Engineer: This site mixes oily and aromatic side chains with charged ones, so a binder has to cover nonpolar surface without stranding charges away from water. The target is a Burkholderia protein described as "protein involved in initiation of plasmid replication-like protein", and the design is a 63-residue minibinder.

Target sequence: MRITAQEFMEAYPQIDPKHAYVDLKKAAADLWECEVEWDDEKLERGKKVKVRRKVRWIYEEVDTHTPGWIELKFSPSIAPYLLGIEKEFTRYKLRHAADLRSMYSWRLLEMMAQYRDTGVLMIDYDEFCEAMGAPESCVKDAGQLRRRVIEPAVKELQEKNSLSIDWEAVKLAGRKITGFKFRFNKDPQGRLF

Starting binder: EKRFRNPIPFSSPEARKRFRKLLREVAEEKGLEISFSEDGKTVTLPKEMLKIYFLLFLAVANQ

The two are predicted to dock like this:
């Protein structure tokens, strides 16, 4: 059994096909070194013998070096358990994205809770990125930080916690973003927010 | 039933924690038993979780 990179990449939303190819190539390389093992039985001269099987996930990789194209062949011993995998790529990708959003919203809520008396959080750019656990691509690109970290966290807190949150980037010396300011209302019912 | 031992292949401690958390949550939802080694570097899975292991691995690796 095999899966083509085209099938895999079509299930993955891509802003940049080169990034998706590099990520898949890295994932394949990491899994290439992975062994899976289990206890099994086989017949030897009509008698059941207990054995331990150890195989690699992937036994062949075909890399075209054309952006967005890679083919992976799974070991025959595990391939039957992977049938239909292409139908589930989006589901588990969305599951991971929801987990990340929950992490960002919790960390933002924790920071805002320290200032619930004033309802204002002012924080330096680098300090914010560190506290949120923002990925390097977001640290280096404030637009990515906004779209991938700040906006999802704020939206979840507004929807899940019924918070009123307004925020803006703080700019100094022209247009350089140096930090962020969050204004949020106290929960009128006396809850944490 | 066959029990498959797999590594937790991420070098990042945060990625490993996230991957383990997601595996545990999905297994619980499906009523499937999984176990982690004491050092958290391997996971033992039933056959039904092998596909999910790979799908979650790809999701976490592409972050």
């Amino acid at each position: 059994m095999r899966i083509t990179a085209q099938e895999f990449m079509e299930a993955y939303p891509q802003i940049d096909p080169k990034h998706a190819y590099v990520d898949l190539k890295k994932a394949a390389a990491d899994l290439w070194e992975c062994e899976v093992e289990w206890d099994d039985e086989k017949l030897e001269r009509g008698k059941k013998v207990k054995v331990r099987r150890k195989v690699r996930w992937i036994y062949e990789e075909v890399d075209t070096h054309t952006p967005g194209w890679i083919e992976l062949k799974f070991s025959p011993s595990i391939a039957p358990y992977l049938l239909g995998i292409e139908k589930e790529f989006t589901r588990y990708k969305l599951r991971h994205a929801a987990d990340l959003r929950s992490m960002y919203s919790w960390r933002l809520l924790e920071m805002m809770a320290q200032y619930r008396d004033t309802g204002v959080l002012m924080i330096d750019y680098d300090e914010f990125c560190e506290a949120m656990g923002a990925p390097e691509s977001c640290v280096k690109d404030a637009g990515q930080l906004r779209r991938r970290v700040i906006e999802p966290a704020v939206k979840e807190l507004q929807e899940k916690n019924s918070l009123s949150i307004d925020w803006e980037a703080v700019k100094l010396a022209g247009r350089k973003i140096t930090g962020f300011k969050f204004r949020f209302n106290k929960d009128p019912q006396g809850r944490l927010f | 039933e066959k029990r498959f031992r797999n590594p937790i292949p991420f070098s990042s401690p945060e990625a490993r924690k996230r991957f383990r958390k997601l595996l545990r949550e999905v297994a619980e939802e499906k009523g499937l038993e999984i176990s982690f080694s004491e050092d958290g570097k391997t996971v033992t899975l039933p056959k039904e979780m092998l596909k999910i292991y790979f799908l979650l691995f790809l999701a976490v690796a592409n972050q």

How do the two meet?

Analyst: The structures and binding effects here may be plausible, but all are predicted rather than measured. The binder's first strand pairs with the target's backbone at Glu37. Its second helix lies across target residues including Leu31, Trp57, Ile85 and Tyr92, and its first helix forms salt bridges. Each mutant is compared with the parent sequence, the best design up to that point.

Engineer: What happens with aspartate in place of Glu14 and asparagine in place of Tyr53?

Analyst: Glu14, in the first helix, forms a salt bridge with target Arg107, and Tyr53, in the second, rests against target Trp57. Predicted binding is essentially unchanged, so the parent sequence stays. Asp14 finds no steady partner and Asn53 only grazes Trp57. Either the old contacts are dispensable, or new ones elsewhere compensate.

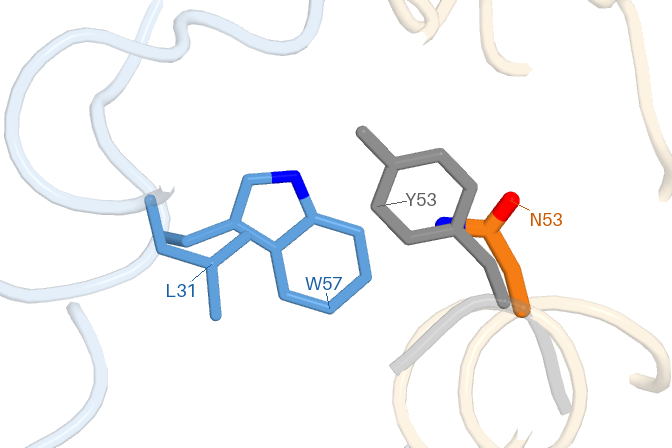
Asparagine in place of Tyr53 near target Leu31 and Trp57, with the old side chain gray, the new one orange and target residues blue. Only one of the repeated predictions is pictured each time, with dashes for its possible hydrogen bonds; the discussion ignores those that don't recur across predictions.

Engineer: And glutamine in place of Phe57?

Analyst: That second-helix ring lies against target Ala27, Asp30 and Leu31. Predicted binding holds level, and the replacement is not kept. Of those partners, glutamine retains only Leu31, which suggests that the full ring is not required.

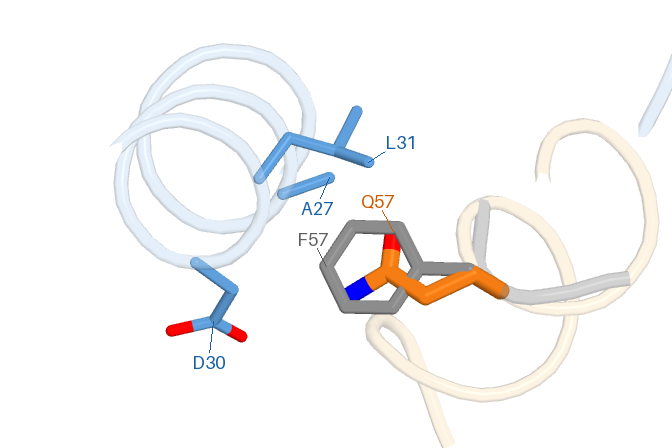
Glutamine in place of Phe57, with target Ala27, Asp30 and Leu31.

Engineer: What about tyrosine in place of Lys2, with isoleucine in place of Ala61?

Analyst: Lys2, in the opening loop, touches target Trp38 and pairs with the charge of Asp40. Ala61, ending the second helix, just brushes target Ala27. The pair makes little difference to predicted binding and is set aside. Tyr2 keeps both partners, now hydrogen bonding to Asp40, while Ile61 reaches target Lys26 and Asp30. Added contact, it seems, need not bring a benefit.

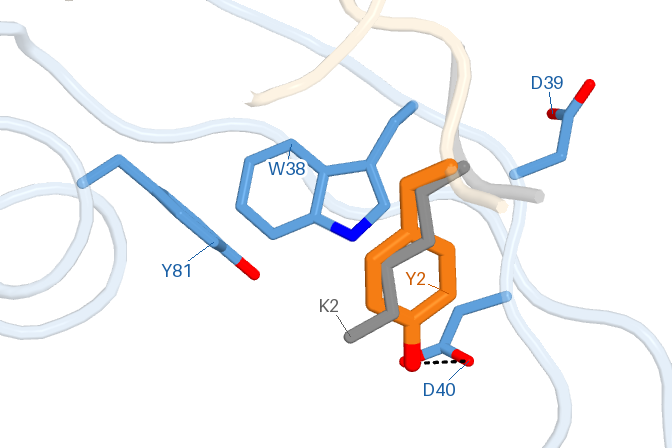
Tyrosine in place of Lys2, with target Trp38, Asp39, Asp40 and Tyr81.

Engineer: How does glycine in place of Phe57 fare?

Analyst: This removes the ring that meets target Ala27, Asp30 and Leu31. It is predicted to diminish binding, so phenylalanine stays. The binder adopts a different pose, with Gly57 scarcely reaching target Trp57. Unlike glutamine, glycine has no side chain to cover Leu31, and its flexibility tends to destabilize helices; either could be responsible.

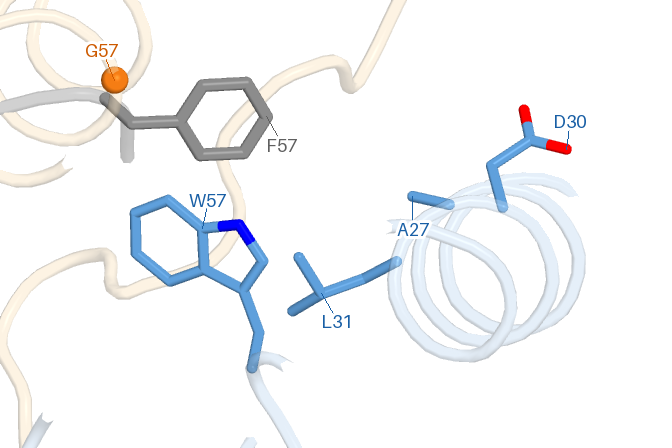
Glycine in place of Phe57, with target Ala27, Asp30, Leu31 and Trp57.

Engineer: What does glutamine in place of Leu55 do?

Analyst: Leu55, in the second helix, nestles among target Ile85, Glu88, Phe89 and Tyr92. Predicted binding is reduced, and the mutant is dropped. Glutamine keeps only Ile85, and the binder shifts, losing contacts as far away as its opening loop and strand. A polar amide probably suits this largely nonpolar patch poorly, because burying it costs hydrogen bonds to water.

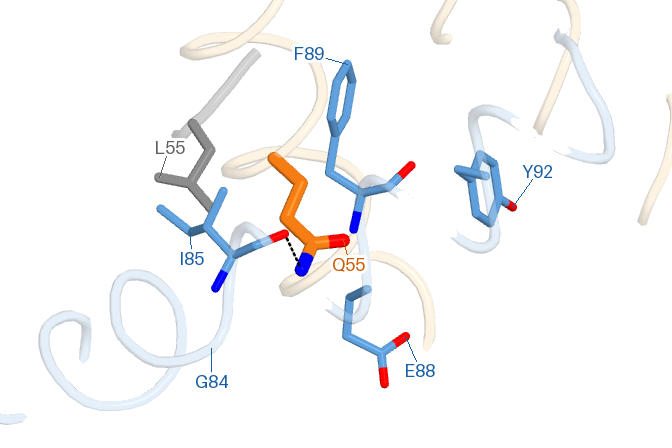
Glutamine in place of Leu55, with target Ile85, Glu88, Phe89 and Tyr92.

Engineer: Suppose we have valine in place of Phe4 and phenylalanine in place of Leu50.

Analyst: Phe4, on the strand, contacts target Val36, Trp38 and Tyr81; Leu50, in the second helix, meets target Trp57 and Tyr81. Together the replacements are predicted to diminish binding, and neither is kept. Phe50 adds target Ile78, but Val4 no longer reaches Tyr81, and binder Lys2 loses Trp38 and Asp40. The smaller valine may loosen this end of the binder, though the two effects cannot be separated.

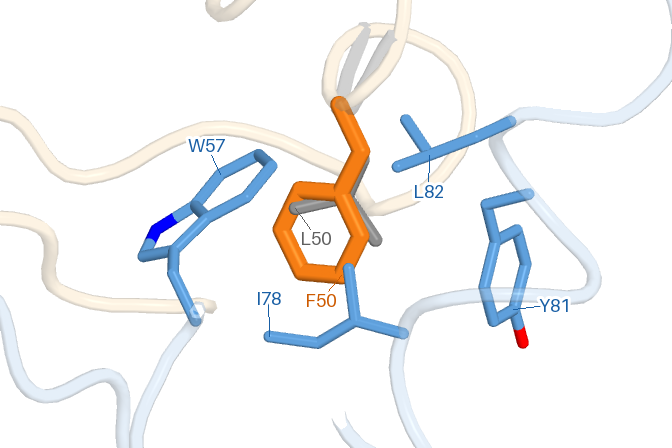
Phenylalanine in place of Leu50, with target Trp57, Ile78, Tyr81 and Leu82.

Engineer: And lysine in place of Pro7?

Analyst: Pro7 sits on the strand against target Cys34. Predicted binding is about the same, leaving the parent sequence in place. Lysine only skims target Cys34 and Glu35, and binder Pro9 also leaves Cys34, so these proline contacts appear to matter little.

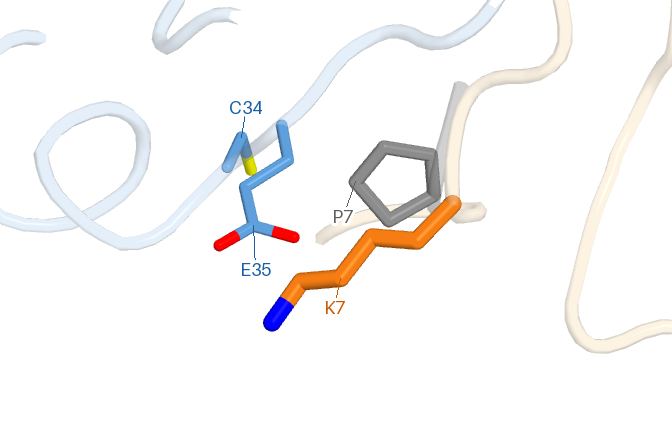
Lysine in place of Pro7, with target Cys34 and Glu35.

Engineer: What of arginine in place of Lys2 and valine in place of Leu56?

Analyst: Lys2 engages target Trp38 and Asp40, while Leu56, in the second helix, leans on target Tyr92. No clear change in binding is predicted, and neither is adopted. Both new residues keep the old contacts, as their similar chemistry would suggest. Binder Lys21 and Leu22 let go of target Asp99 without evident cost.

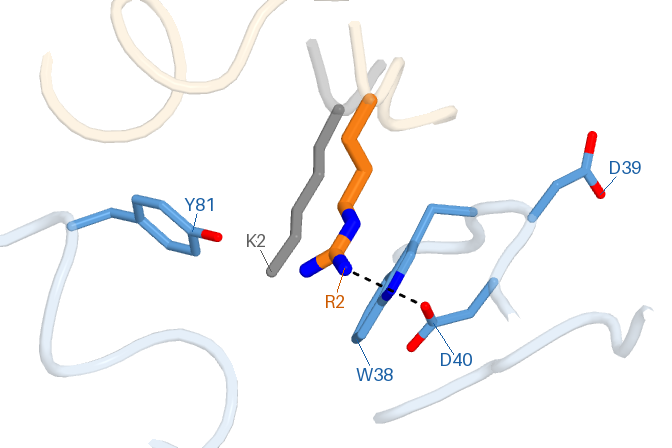
Arginine in place of Lys2, with target Trp38, Asp39, Asp40 and Tyr81.

Engineer: How about valine in place of Arg3 and aspartate in place of Glu25?

Analyst: Arg3, in the opening loop, lightly touches target Glu37, Trp38 and Asp39. Glu25, in the first helix, forms a salt bridge with target Arg95 but lies near the like charge of Asp99. Predicted binding is effectively unchanged, so both originals remain. Val3 is just as peripheral, and the shorter Asp25 loses the bridge while staying near Asp99. That bridge probably contributes little.

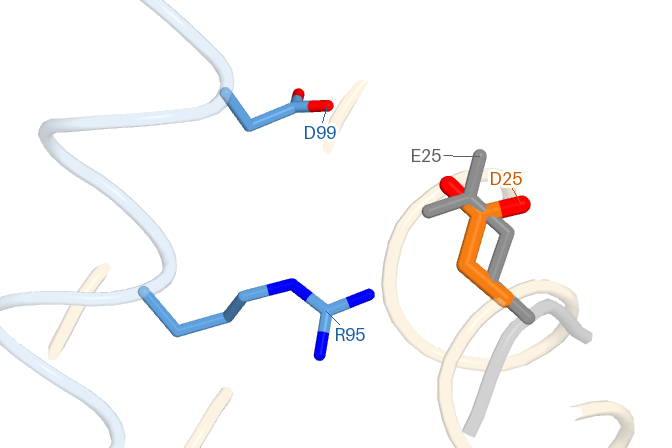
Aspartate in place of Glu25, with target Arg95 and Asp99.

Engineer: And tryptophan in place of Tyr53?

Analyst: The tyrosine's partner is target Trp57. This replacement is predicted to boost binding, and the mutant becomes the parent sequence. Trp53 keeps that contact and extends to target Leu31 and Cys34. Its larger ring system likely covers nonpolar surface that neither tyrosine nor asparagine covers well, which would explain why those two perform alike.

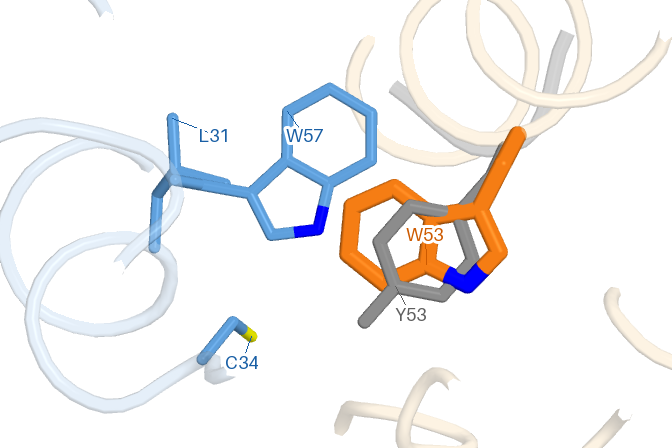
Tryptophan in place of Tyr53, with target Leu31, Cys34 and Trp57.

Engineer: With Trp53 present, what does tyrosine in place of Phe57 do?

Analyst: Phe57 still meets target Ala27, Asp30 and Leu31. Predicted binding stays level, so phenylalanine remains. Tyrosine contacts Ala27 and Leu31 and hydrogen bonds to the Ala27 backbone. That bond may merely repay the cost of taking the hydroxyl out of water.

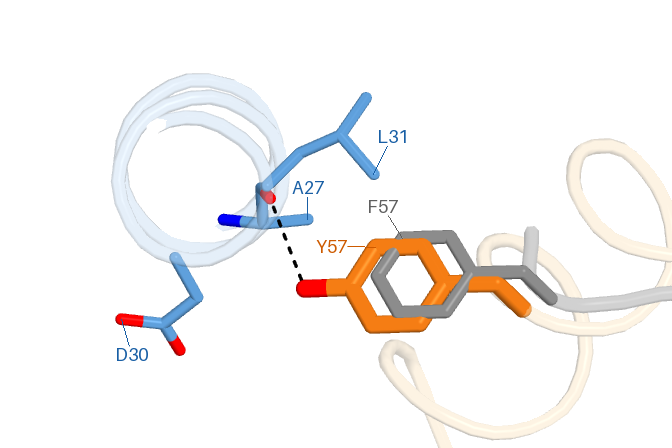
Tyrosine in place of Phe57, with target Ala27, Asp30 and Leu31.

Engineer: What about proline in place of Lys2?

Analyst: The lysine lies against target Trp38 and forms a salt bridge with Asp40. The mutant is predicted to bind much as before and is not carried forward. Proline keeps Trp38 but loses the bridge, so a positive charge seems optional in this loop.

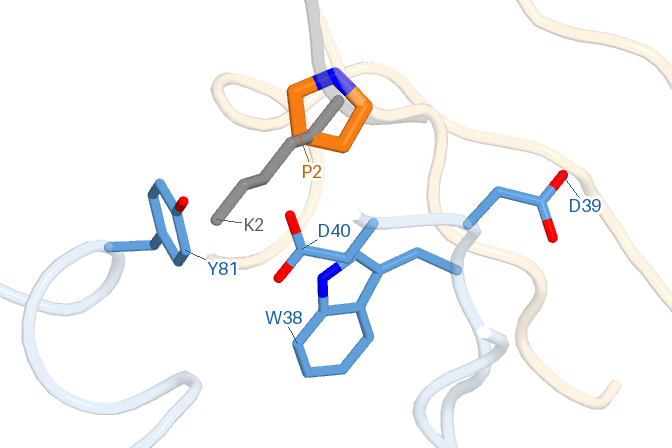
Proline in place of Lys2, with target Trp38, Asp39, Asp40 and Tyr81.

Engineer: And leucine in place of Phe57?

Analyst: Giving up the ring beside target Ala27, Asp30 and Leu31 leaves predicted binding about the same, and the parent sequence stands. Leucine holds only Leu31, as glutamine does. Reaching that residue may matter more than being aromatic.

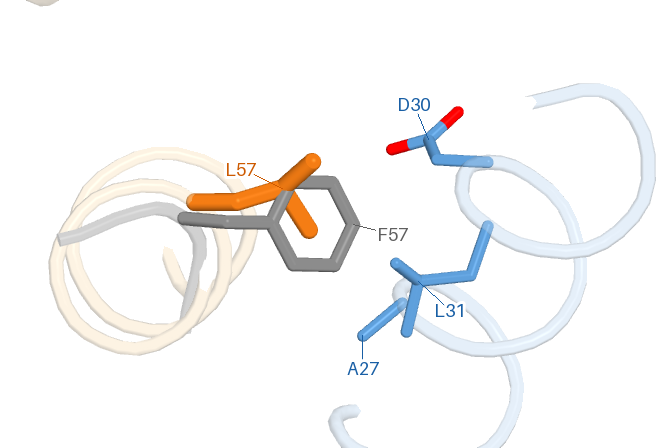
Leucine in place of Phe57, with target Ala27, Asp30 and Leu31.

Engineer: What if tyrosine in place of Phe57 comes with glycine in place of Ala59?

Analyst: Phe57 has those same partners. Ala59, late in the second helix, touches target His96 and makes backbone hydrogen bonds to it and to target Tyr12. Predicted binding is again unchanged, and neither is retained. Tyr57 hydrogen bonds to the backbone of Ala27 and Leu31, while Gly59 hardly reaches its former partners. Binder Arg18 gains bonds to target His96 and Asp99, so gains and losses may cancel.

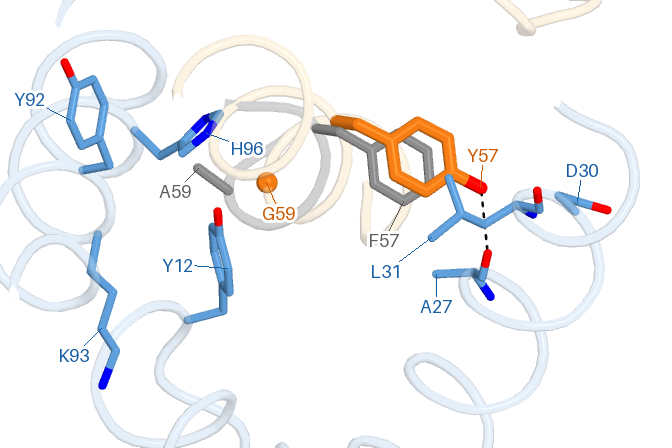
Tyrosine in place of Phe57 and glycine in place of Ala59, with target residues including Tyr12, Ala27, Leu31 and His96.

Engineer: How do methionine in place of Leu50 and threonine in place of Lys51 fare?

Analyst: Both sit in the second helix. Leu50 contacts target Trp57 and Tyr81. Lys51 runs along target Leu82 and Ile85, hydrogen bonds to the Leu83 backbone and forms a salt bridge with Glu88. Predicted binding is improved, and both replacements join the parent sequence. Met50 touches target Trp57 and Ile78, Thr51 meets Ile85 and Glu88, and binder Phe54 now reaches target Leu72. A flexible methionine beside a compact threonine may let the helix settle better, but neither can be credited alone. Reaching Ile78 is no guarantee, since Phe50 does so in a mutant with reduced predicted binding.

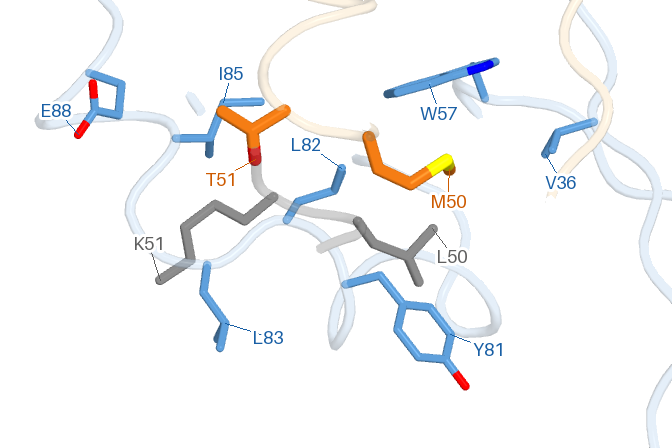
Methionine in place of Leu50 and threonine in place of Lys51, with target residues including Trp57, Tyr81, Ile85 and Glu88.

Engineer: And methionine in place of Phe4, with phenylalanine in place of Ile52?

Analyst: Phe4 spans target Val36, Trp38 and Tyr81, and Ile52, in the second helix, touches target Tyr92. Predicted binding hardly moves, so neither is taken up. Phe52 contacts target Glu88 instead. Met4 preserves all the ring's partners, unlike valine, hinting that nonpolar reach is what counts there.

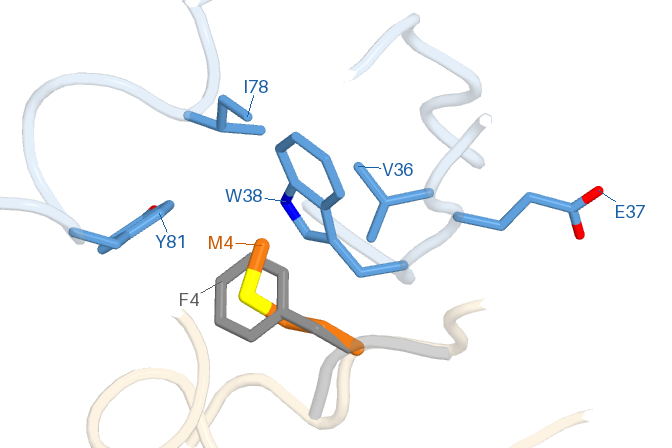
Methionine in place of Phe4, with target Val36, Glu37, Trp38, Ile78 and Tyr81.

Engineer: Which design is best overall?

Analyst: The one with methionine in place of Leu50, threonine in place of Lys51 and tryptophan in place of Tyr53. Its predicted binding is greatly improved over the start, and its interface is modelled with confidence.

Final binder: EKRFRNPIPFSSPEARKRFRKLLREVAEEKGLEISFSEDGKTVTLPKEMMTIWFLLFLAVANQ

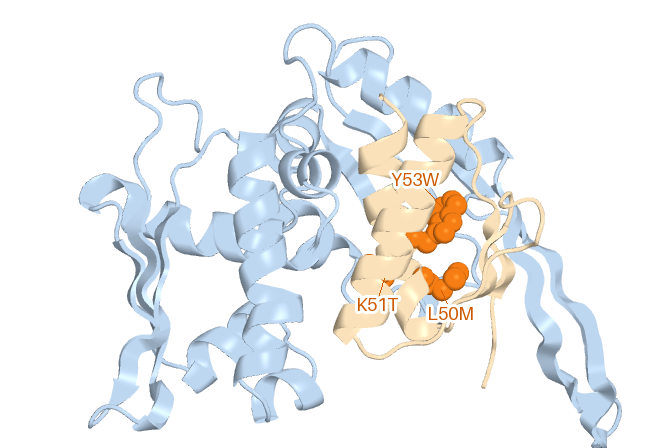
The whole final complex, with the target pale blue, the binder pale orange and side chains that differ from the start as orange spheres.

Engineer: So what does this target want from a binder?

Analyst: The predictions favor a largely nonpolar face on the second helix. That means tryptophan at binder position 53, spanning target Leu31, Cys34 and Trp57; methionine and threonine together at 50 and 51; and leucine at 55, against target Phe89 and Tyr92. Binder Phe54 is well surrounded too, though no mutant tests it. Position 57 accepts varied side chains that reach target Leu31. The strand pairs with target Glu37, and binder position 4 seems to prefer a nonpolar side chain long enough to meet target Tyr81.

The salt bridges from binder positions 2, 14 and 25 appear dispensable, and extra hydrogen bonds at 57 bring no clear gain. What the predictions disfavor is glycine at 57, polar glutamine at 55, and valine at 4 combined with phenylalanine at 50.